Scientist: The target is the H-type small acid-soluble spore protein from Bacillaceae: MSQYKKVSTCCGSTIKEDKTCDCPCQLIIALFNLLYRVDAGVTRVLYNGRPVGLHGAVDYEDGGTATVKFTENGIEQTIIVDSANDNVLYSFENVTKIEVTCVGDTCVGSVGVNGMTEPCR

The starting antibody Fv, with heavy (HC) and light (LC) chains each numbered sequentially, is: VH: EVQLVQSGAEVKKPGASVKVSCKASGYTFTDYLIHWVRQAPGQGLEWIGYIDILEDFATYRRKFQGRVTMTADTSTSTVYMELSSLRSEDTAVYYCARDDIVRYSYRGLYYWGQGTLVTVSS VL: DVQVTQSPSSLSASVGDRVTITCRSSQSIDSYNRPNYLSWYLHKPGKAPQLLIYEASNRASGVPDRFSGSGSGTDFTLTISSLQPEDFATYYCQQRRNYRLTFGQGTKVEIK

Structure prediction before any mutation:
């Protein structure tokens, strides 16, 4: 395991009694995109894995209305993008799944990630 | 070296169709969108649409919907734009251009084809 | 659809003059991960358009220092600090808030 898990103040976590810097949310990946192209009426899974913090924006590029669902702590958090609402910021912890569902014309866009962190323990 | 080389000039009658080719070289053909842009005499630059070569998917400006088709042949690294039901207003120089985006860095349309003159006359 | 409108449509200037062209977008093209995807092109008859500025303010490779871009959100400016004879051309702004591009109507720069 990487030794990044003790980065102080990165997540604003609770105070610990030991004197080590105990920031449980470590940066894993700083910048990337999860691109999607999803036909109308279809749902595509972009991420399904261990819990991670994700911070960035959902971007519309073309097509209909895309509904992007982040499963954060087992609860769905929904972001909708279309031509009128084409850049929506998000910041979620403990995401295990990202799904995109499309209505209308084929949806084209991305889930942009500016920060990806390990979950707090 | 990135290059986009287009087919030669065409003369067409009203009602006909034209198919312009754009052969790409010097990069991974499927990694970039290709846009088509035209300029009619005395007019500005007009965006026609784009093709996503990897996904085999194209989108067109509404005014061209139903008259334009964009396709790609990955075996020859060539994009085609076909415009049907030609009118005199379609007389223009037609350009292909590569969409230069890498992650969040958009470098604009740096690489262009040399242009293809399509003349529509009765 | 995001529209861009240039001003002026044409201008006449002398060699050495400072020239300013504006481009106004119908909606902001600045967003969190996609900062002002606004480009400027020079176009001469018989040649392909030449990219001058990308991302509002970055000079493309090989473009002289007299060309500069500025602005953000909805209002953008191309400046030529000292007009040269070879700068006689038509200039276009172009937005890419998404894959659907829009060009301004153009600004013709004529040298007196």
């Amino acid at each position: 395991m990487s030794q990044y898990k003790k980065v102080s103040t990165c997540c604003g976590s609770t105070i610990k009694e030991d004197k080590t810097c105990d920031c449980p949310c470590q940066l894993i990946i700083a910048l990337f995109n999860l691109l999607y192209r999803v036909d109308a009426g279809v749902t595509r899974v972009l991420y399904n894995g261990r819990p991670v913090g994700l911070h960035g924006a959902v971007d519309y590029e073309d097509g209909g209305t895309a509904t992007v669902k982040f499963t954060e702590n087992g609860i769905e958090q929904t972001i909708i993008v279309d031509s009128a609402n084409d850049n929506v910021l998000y910041s979620f912890e403990n995401v295990t799944k990202i799904e995109v569902t499309c209505v209308g014309d084929t949806c084209v866009g991305s889930v942009g990630v500016n920060g990806m962190t390990e979950p707090c323990r | 070296e990135v290059q986009l080389v287009q087919s030669g000039a065409e003369v067409k009658k009203p009602g006909a169709s034209v198919k312009v080719s754009c052969k790409a070289s010097g990069y991974t053909f499927t990694d970039y969108l290709i846009h088509w842009v035209r300029q009619a005499p005395g007019q500005g630059l007009e965006w026609i649409g784009y093709i996503d070569i990897l996904e085999d998917f194209a989108t067109y400006r509404r005014k061209f919907q139903g008259r334009v088709t964009m396709t790609a042949d990955t075996s020859t690294s060539t994009v085609y734009m076909e415009l049907s039901s030609l009118r005199s207003e379609d007389t223009a120089v037609y350009y292909c251009a590569r969409d230069d985006i890498v992650r969040y860095s958009y470098r604009g349309l740096y690489y262009w084809g040399q242009g293809t003159l399509v003349t529509v006359s009765s | 659809d995001v529209q861009v409108t240039q001003s002026p449509s044409s201008l006449s200037a002398s060699v050495g003059d400072r020239v300013t062209i504006t481009c106004r977008s119908s909606q902001s093209i600045d967003s969190y991960n996609r900062p002002n995807y606004l480009s400027w092109y020079l176009h001469k008859p018989g040649k392909a358009p030449q990219l001058l500025i990308y991302e509002a303010s970055n000079r493309a490779s090989g473009v002289p220092d007299r060309f500069s871009g500025s602005g953000s959100g909805t209002d953008f400016t191309l400046t030529i600090s000292s007009l040269q004879p070879e700068d006689f051309a038509t200039y276009y702004c172009q937005q890419r808030r998404n894959y659907r591009l829009t060009f301004g109507q153009g600004t013709k720069v004529e040298i007196k």

Colleague: All structures and binding effects here are predicted rather than measured, and they may be mistaken.

Scientist: Does the first step, LC N98S, make a stronger binder, a weaker one, or no change?

Colleague: A weaker one, by prediction. In CDR-L3, LC N98 rests against target Y60 and E61. With serine the antibody cannot be placed reliably, so its contacts are unknown. The shorter side chain may fit this spot less well.

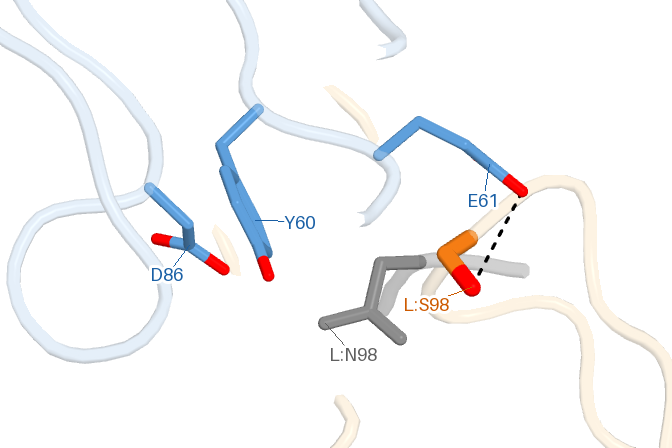
LC N98S near target Y60, E61 and D86, with the old side chain gray, the new one orange and target residues blue. Here and below, any dashes link polar atoms that lie close in one sampled model; the description keeps to bonds found in a majority of the models.

Scientist: How does LC Y32E stack up against the starting design?

Colleague: It is predicted to fall behind. This CDR-L1 tyrosine touches target G56, A57, L89 and N114, and its backbone hydrogen-bonds to target N87. The variant has no dependable binding position. A charged glutamate is probably a poor substitute for a ring covering that uncharged patch.

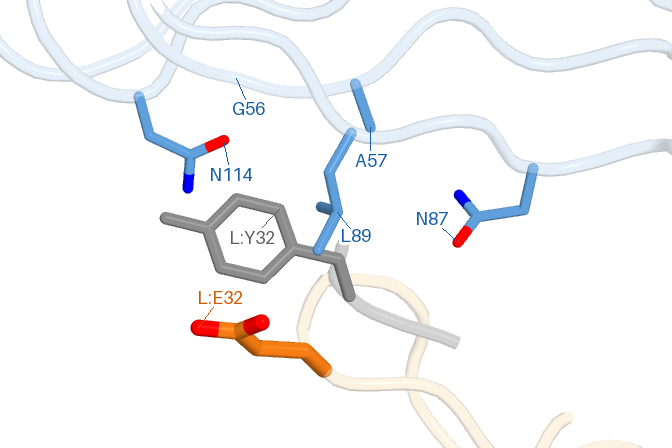
LC Y32E laid onto the earlier pose, with target G56, A57, N87, L89 and N114.

Scientist: What is the expected outcome of LC Y99K?

Colleague: Diminished binding is expected. LC Y99 in CDR-L3 lies against target E61 and V108 and hydrogen-bonds to that glutamate through its backbone. Lysine could keep those bonds in principle, yet no clear complex emerges, suggesting that the ring's packing matters.

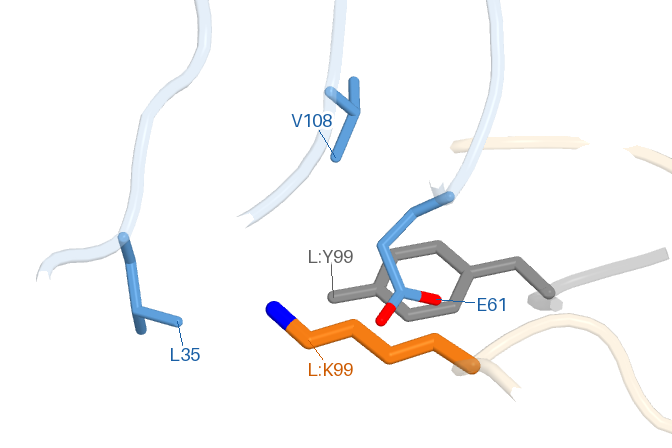
LC Y99K beside target L35, E61 and V108.

Scientist: Is HC Y50R stronger, weaker or unchanged?

Colleague: Weaker in the prediction, so the start remains the best design so far. HC Y50 in CDR-H2 hydrogen-bonds to target D62. Arginine might seem a natural partner for that acid, but the variant's placement is uncertain. Opposite charge alone apparently cannot replace the tyrosine.

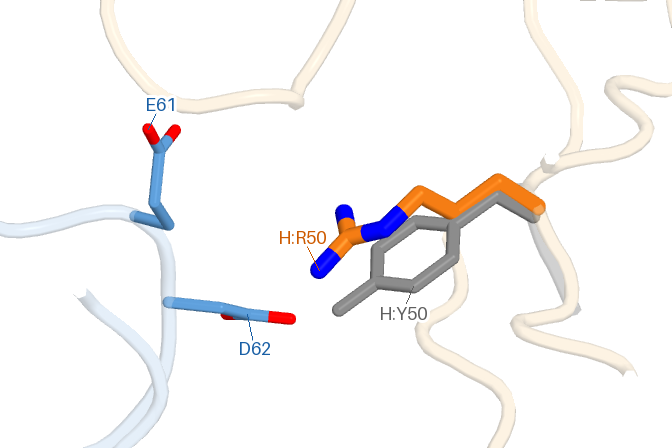
HC Y50R laid onto the earlier pose, with target E61 and D62.

Scientist: How does HC D52Y compare with the best design so far?

Colleague: Far ahead on predicted binding, and it is carried forward. The CDR-H2 aspartate has no stable target contact, whereas tyrosine meets target L35. Covering that hydrophobic side chain with a ring plausibly drives the gain.

The antibody also shifts. HC Y50 now touches target E61, HC F57 reaches target Y36, and LC Y32 packs against target N87 while leaving target N114. Hydrogen bonds from HC Y104 to target N33 and from LC N33 to target N114 disappear.

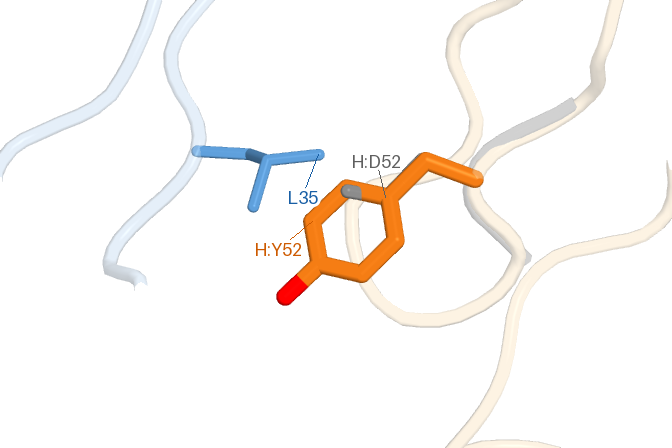
HC D52Y beside target L35, with the old binder laid onto the new pose.

Scientist: What should we expect from HC Y104N?

Colleague: Predicted binding is about the same, so tyrosine stays. Either residue at this CDR-H3 position leans on target L31, a contact that does not seem to need a ring.

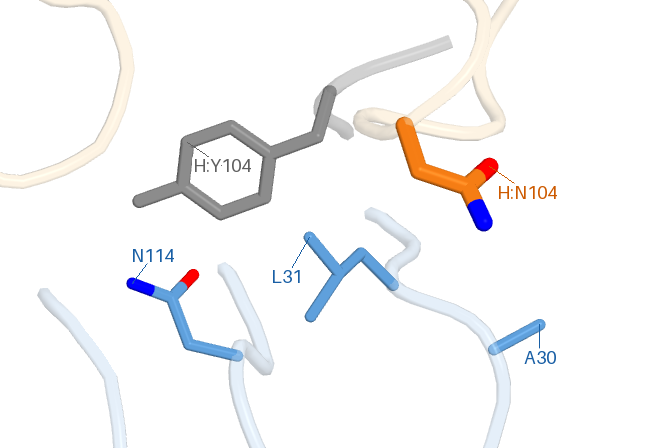
HC Y104N with target A30, L31 and N114.

Scientist: Where does HC F57W belong: stronger, weaker or no change?

Colleague: Stronger, as computed, and it joins HC D52Y. The CDR-H2 phenylalanine sits against target L35, Y36 and R37. Tryptophan keeps these contacts and extends to target V108, although LC S31 loses touch with target N87. The larger ring system likely covers the target's strands more fully.

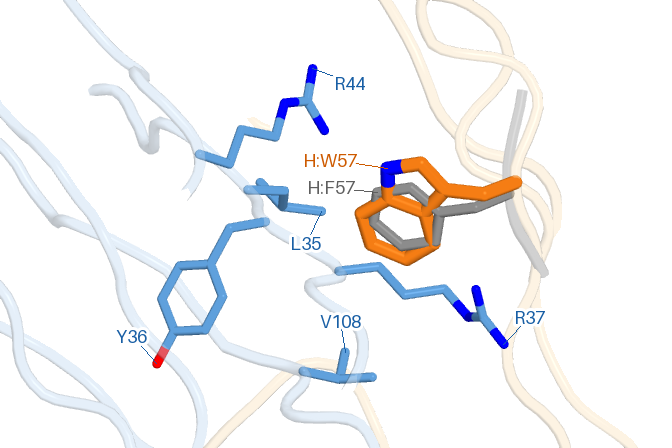
HC F57W with target L35, Y36, R37, R44 and V108.

Scientist: How does LC R100T fare against that design?

Colleague: It is predicted to trail far behind. LC R100 in CDR-L3 lies along target E61 and D62, forming a salt bridge with the latter. Short, neutral threonine keeps only the contact with target E61. Other contacts rearrange, including a new hydrogen bond from LC Y99 to target S110, but losing the charge pair probably dominates.

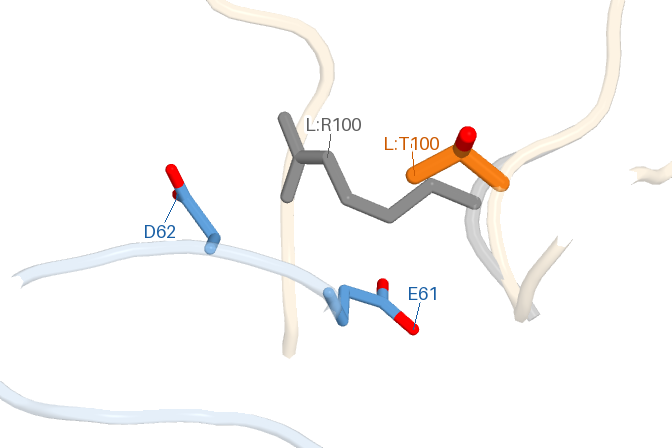
LC R100T beside target E61 and D62.

Scientist: What is the likely effect of HC R103F?

Colleague: Essentially none on modelled binding, so arginine stays. Both residues at this CDR-H3 position make a hydrogen bond between their main chain and that of target L31. The bond uses no side-chain atoms, which may explain the tolerance.

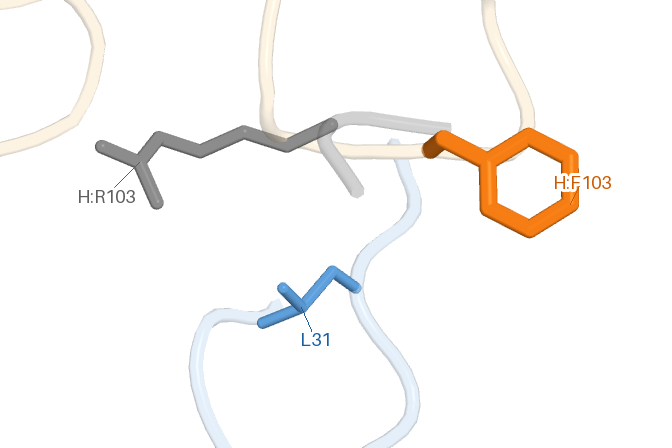
HC R103F beside target L31.

Scientist: Would you sort HC Y52I as stronger, weaker or unchanged?

Colleague: Much weaker, according to the prediction. It removes the ring resting on target L35, and no trustworthy arrangement of the complex results. Since both aspartate and isoleucine do far worse than tyrosine here, the position seems to need reach or a flat aromatic face beyond simple hydrophobicity.

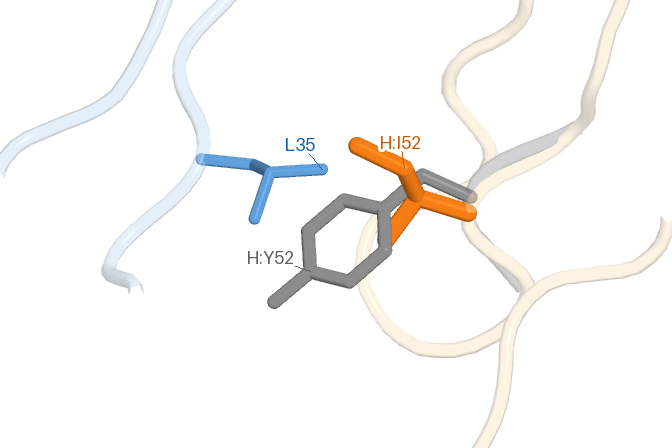
HC Y52I laid onto the earlier pose, with target L35.

Scientist: How does LC N33I stack up against the best design so far?

Colleague: Roughly level in predicted binding, and it is not kept. The CDR-L1 asparagine hydrogen-bonds to target D59, N114 and the backbone of target A57. Isoleucine instead nestles against target N87 and L89. Meanwhile LC Y32 loses target A57 and L89, and HC R103 gains target F32 and N33. These exchanges may simply cancel.

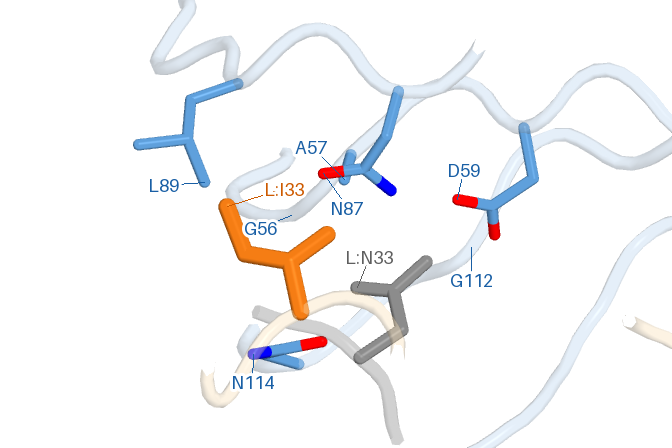
LC N33I with target A57, D59, N87, L89 and N114.

Scientist: What outcome is expected for HC I101G?

Colleague: Improved binding is predicted, and the mutation is carried forward. The CDR-H3 isoleucine pairs backbone to backbone with target N33. Glycine still hydrogen-bonds to that residue, while neighboring HC V102 takes over the backbone pairing and settles against target L35. HC R103 gives up its backbone bond to target L31, and LC Y32 its contact with target A57. Glycine's flexibility perhaps lets the loop lie more comfortably along the strand.

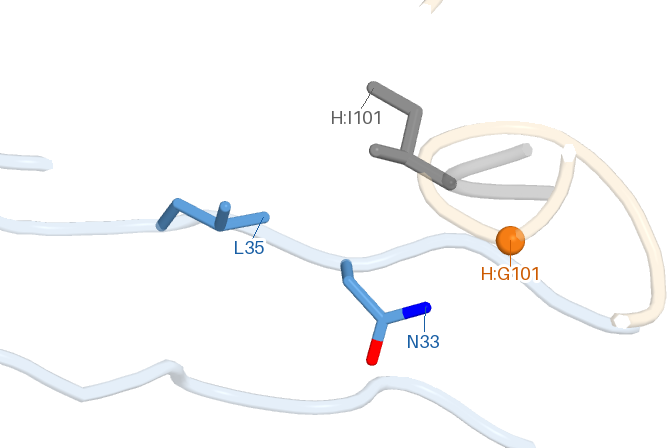
HC I101G with target N33 and L35.

Scientist: Which bin takes LC N98Y: stronger, weaker or no change?

Colleague: Weaker, by a large predicted margin. Like asparagine, tyrosine touches target E61, and it adds a hydrogen bond to target D86. However, despite some gains elsewhere, HC Y50 loses its hold on target E61 and HC W57 loses target V108. The bulky ring may disturb the heavy chain's seating. With serine also worse, asparagine's intermediate size appears to suit this position.

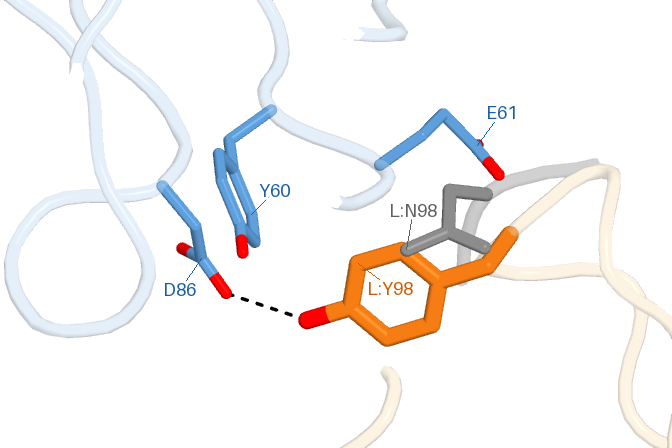
LC N98Y with target Y60, E61 and D86.

Scientist: Where does LC R100Y stand against the best design so far?

Colleague: Behind it in computed binding, so arginine stays. Tyrosine preserves the packing against target E61 and D62, but the salt bridge to the latter becomes a hydrogen bond. Elsewhere HC R62 gains a salt bridge to target D105, HC E55 loses one to target R44, and HC V102 leaves target L35. Together with the threonine result, this suggests that positive charge matters here.

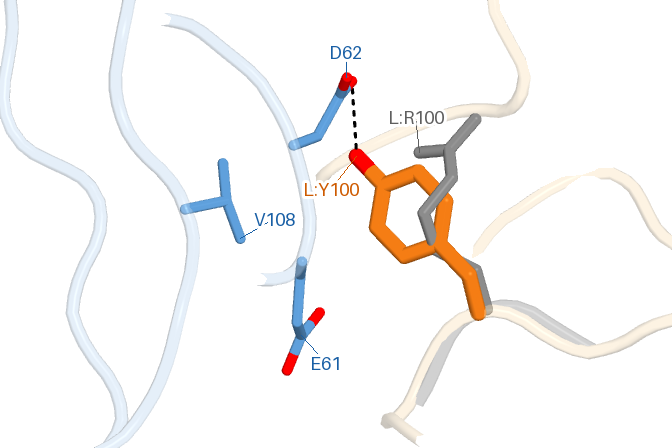
LC R100Y with target E61, D62 and V108.

Scientist: Which design is best overall?

Colleague: The one carrying HC D52Y+F57W+I101G, with the light chain unchanged. It is predicted to bind far better than the start, with a confidently modelled interface. Its sequence is: VH: EVQLVQSGAEVKKPGASVKVSCKASGYTFTDYLIHWVRQAPGQGLEWIGYIYILEDWATYRRKFQGRVTMTADTSTSTVYMELSSLRSEDTAVYYCARDDGVRYSYRGLYYWGQGTLVTVSS VL: DVQVTQSPSSLSASVGDRVTITCRSSQSIDSYNRPNYLSWYLHKPGKAPQLLIYEASNRASGVPDRFSGSGSGTDFTLTISSLQPEDFATYYCQQRRNYRLTFGQGTKVEIK

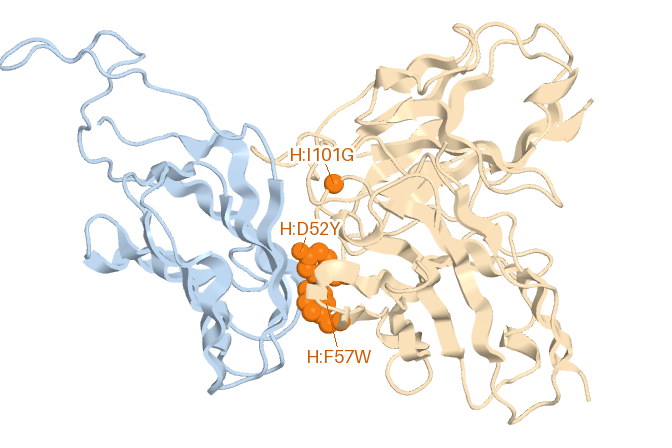
The whole complex, with the target pale blue, the binder pale orange and HC D52Y+F57W+I101G as orange spheres.

Scientist: So what does this target want from a binder?

Colleague: The predictions favor large aromatic side chains over its strands: HC Y52 on target L35, and HC W57 across target L35, Y36, R37 and V108. They also favor glycine at HC 101, with HC V102 bonding to the backbone of target N33. Around the acidic target pair E61 and D62, they prefer positively charged LC R100, the modest amide of LC N98 and tyrosine at HC 50. LC Y32 and LC Y99 supply further ring packing, on target L89 and L35 respectively.

Avoid the charged replacements tried at HC 50, LC 32 and LC 99, aspartate or isoleucine at HC 52, neutral residues at LC 100, and shrinking or enlarging LC 98. HC 103, HC 104 and LC 33 look more forgiving, though each is judged on a single mutation.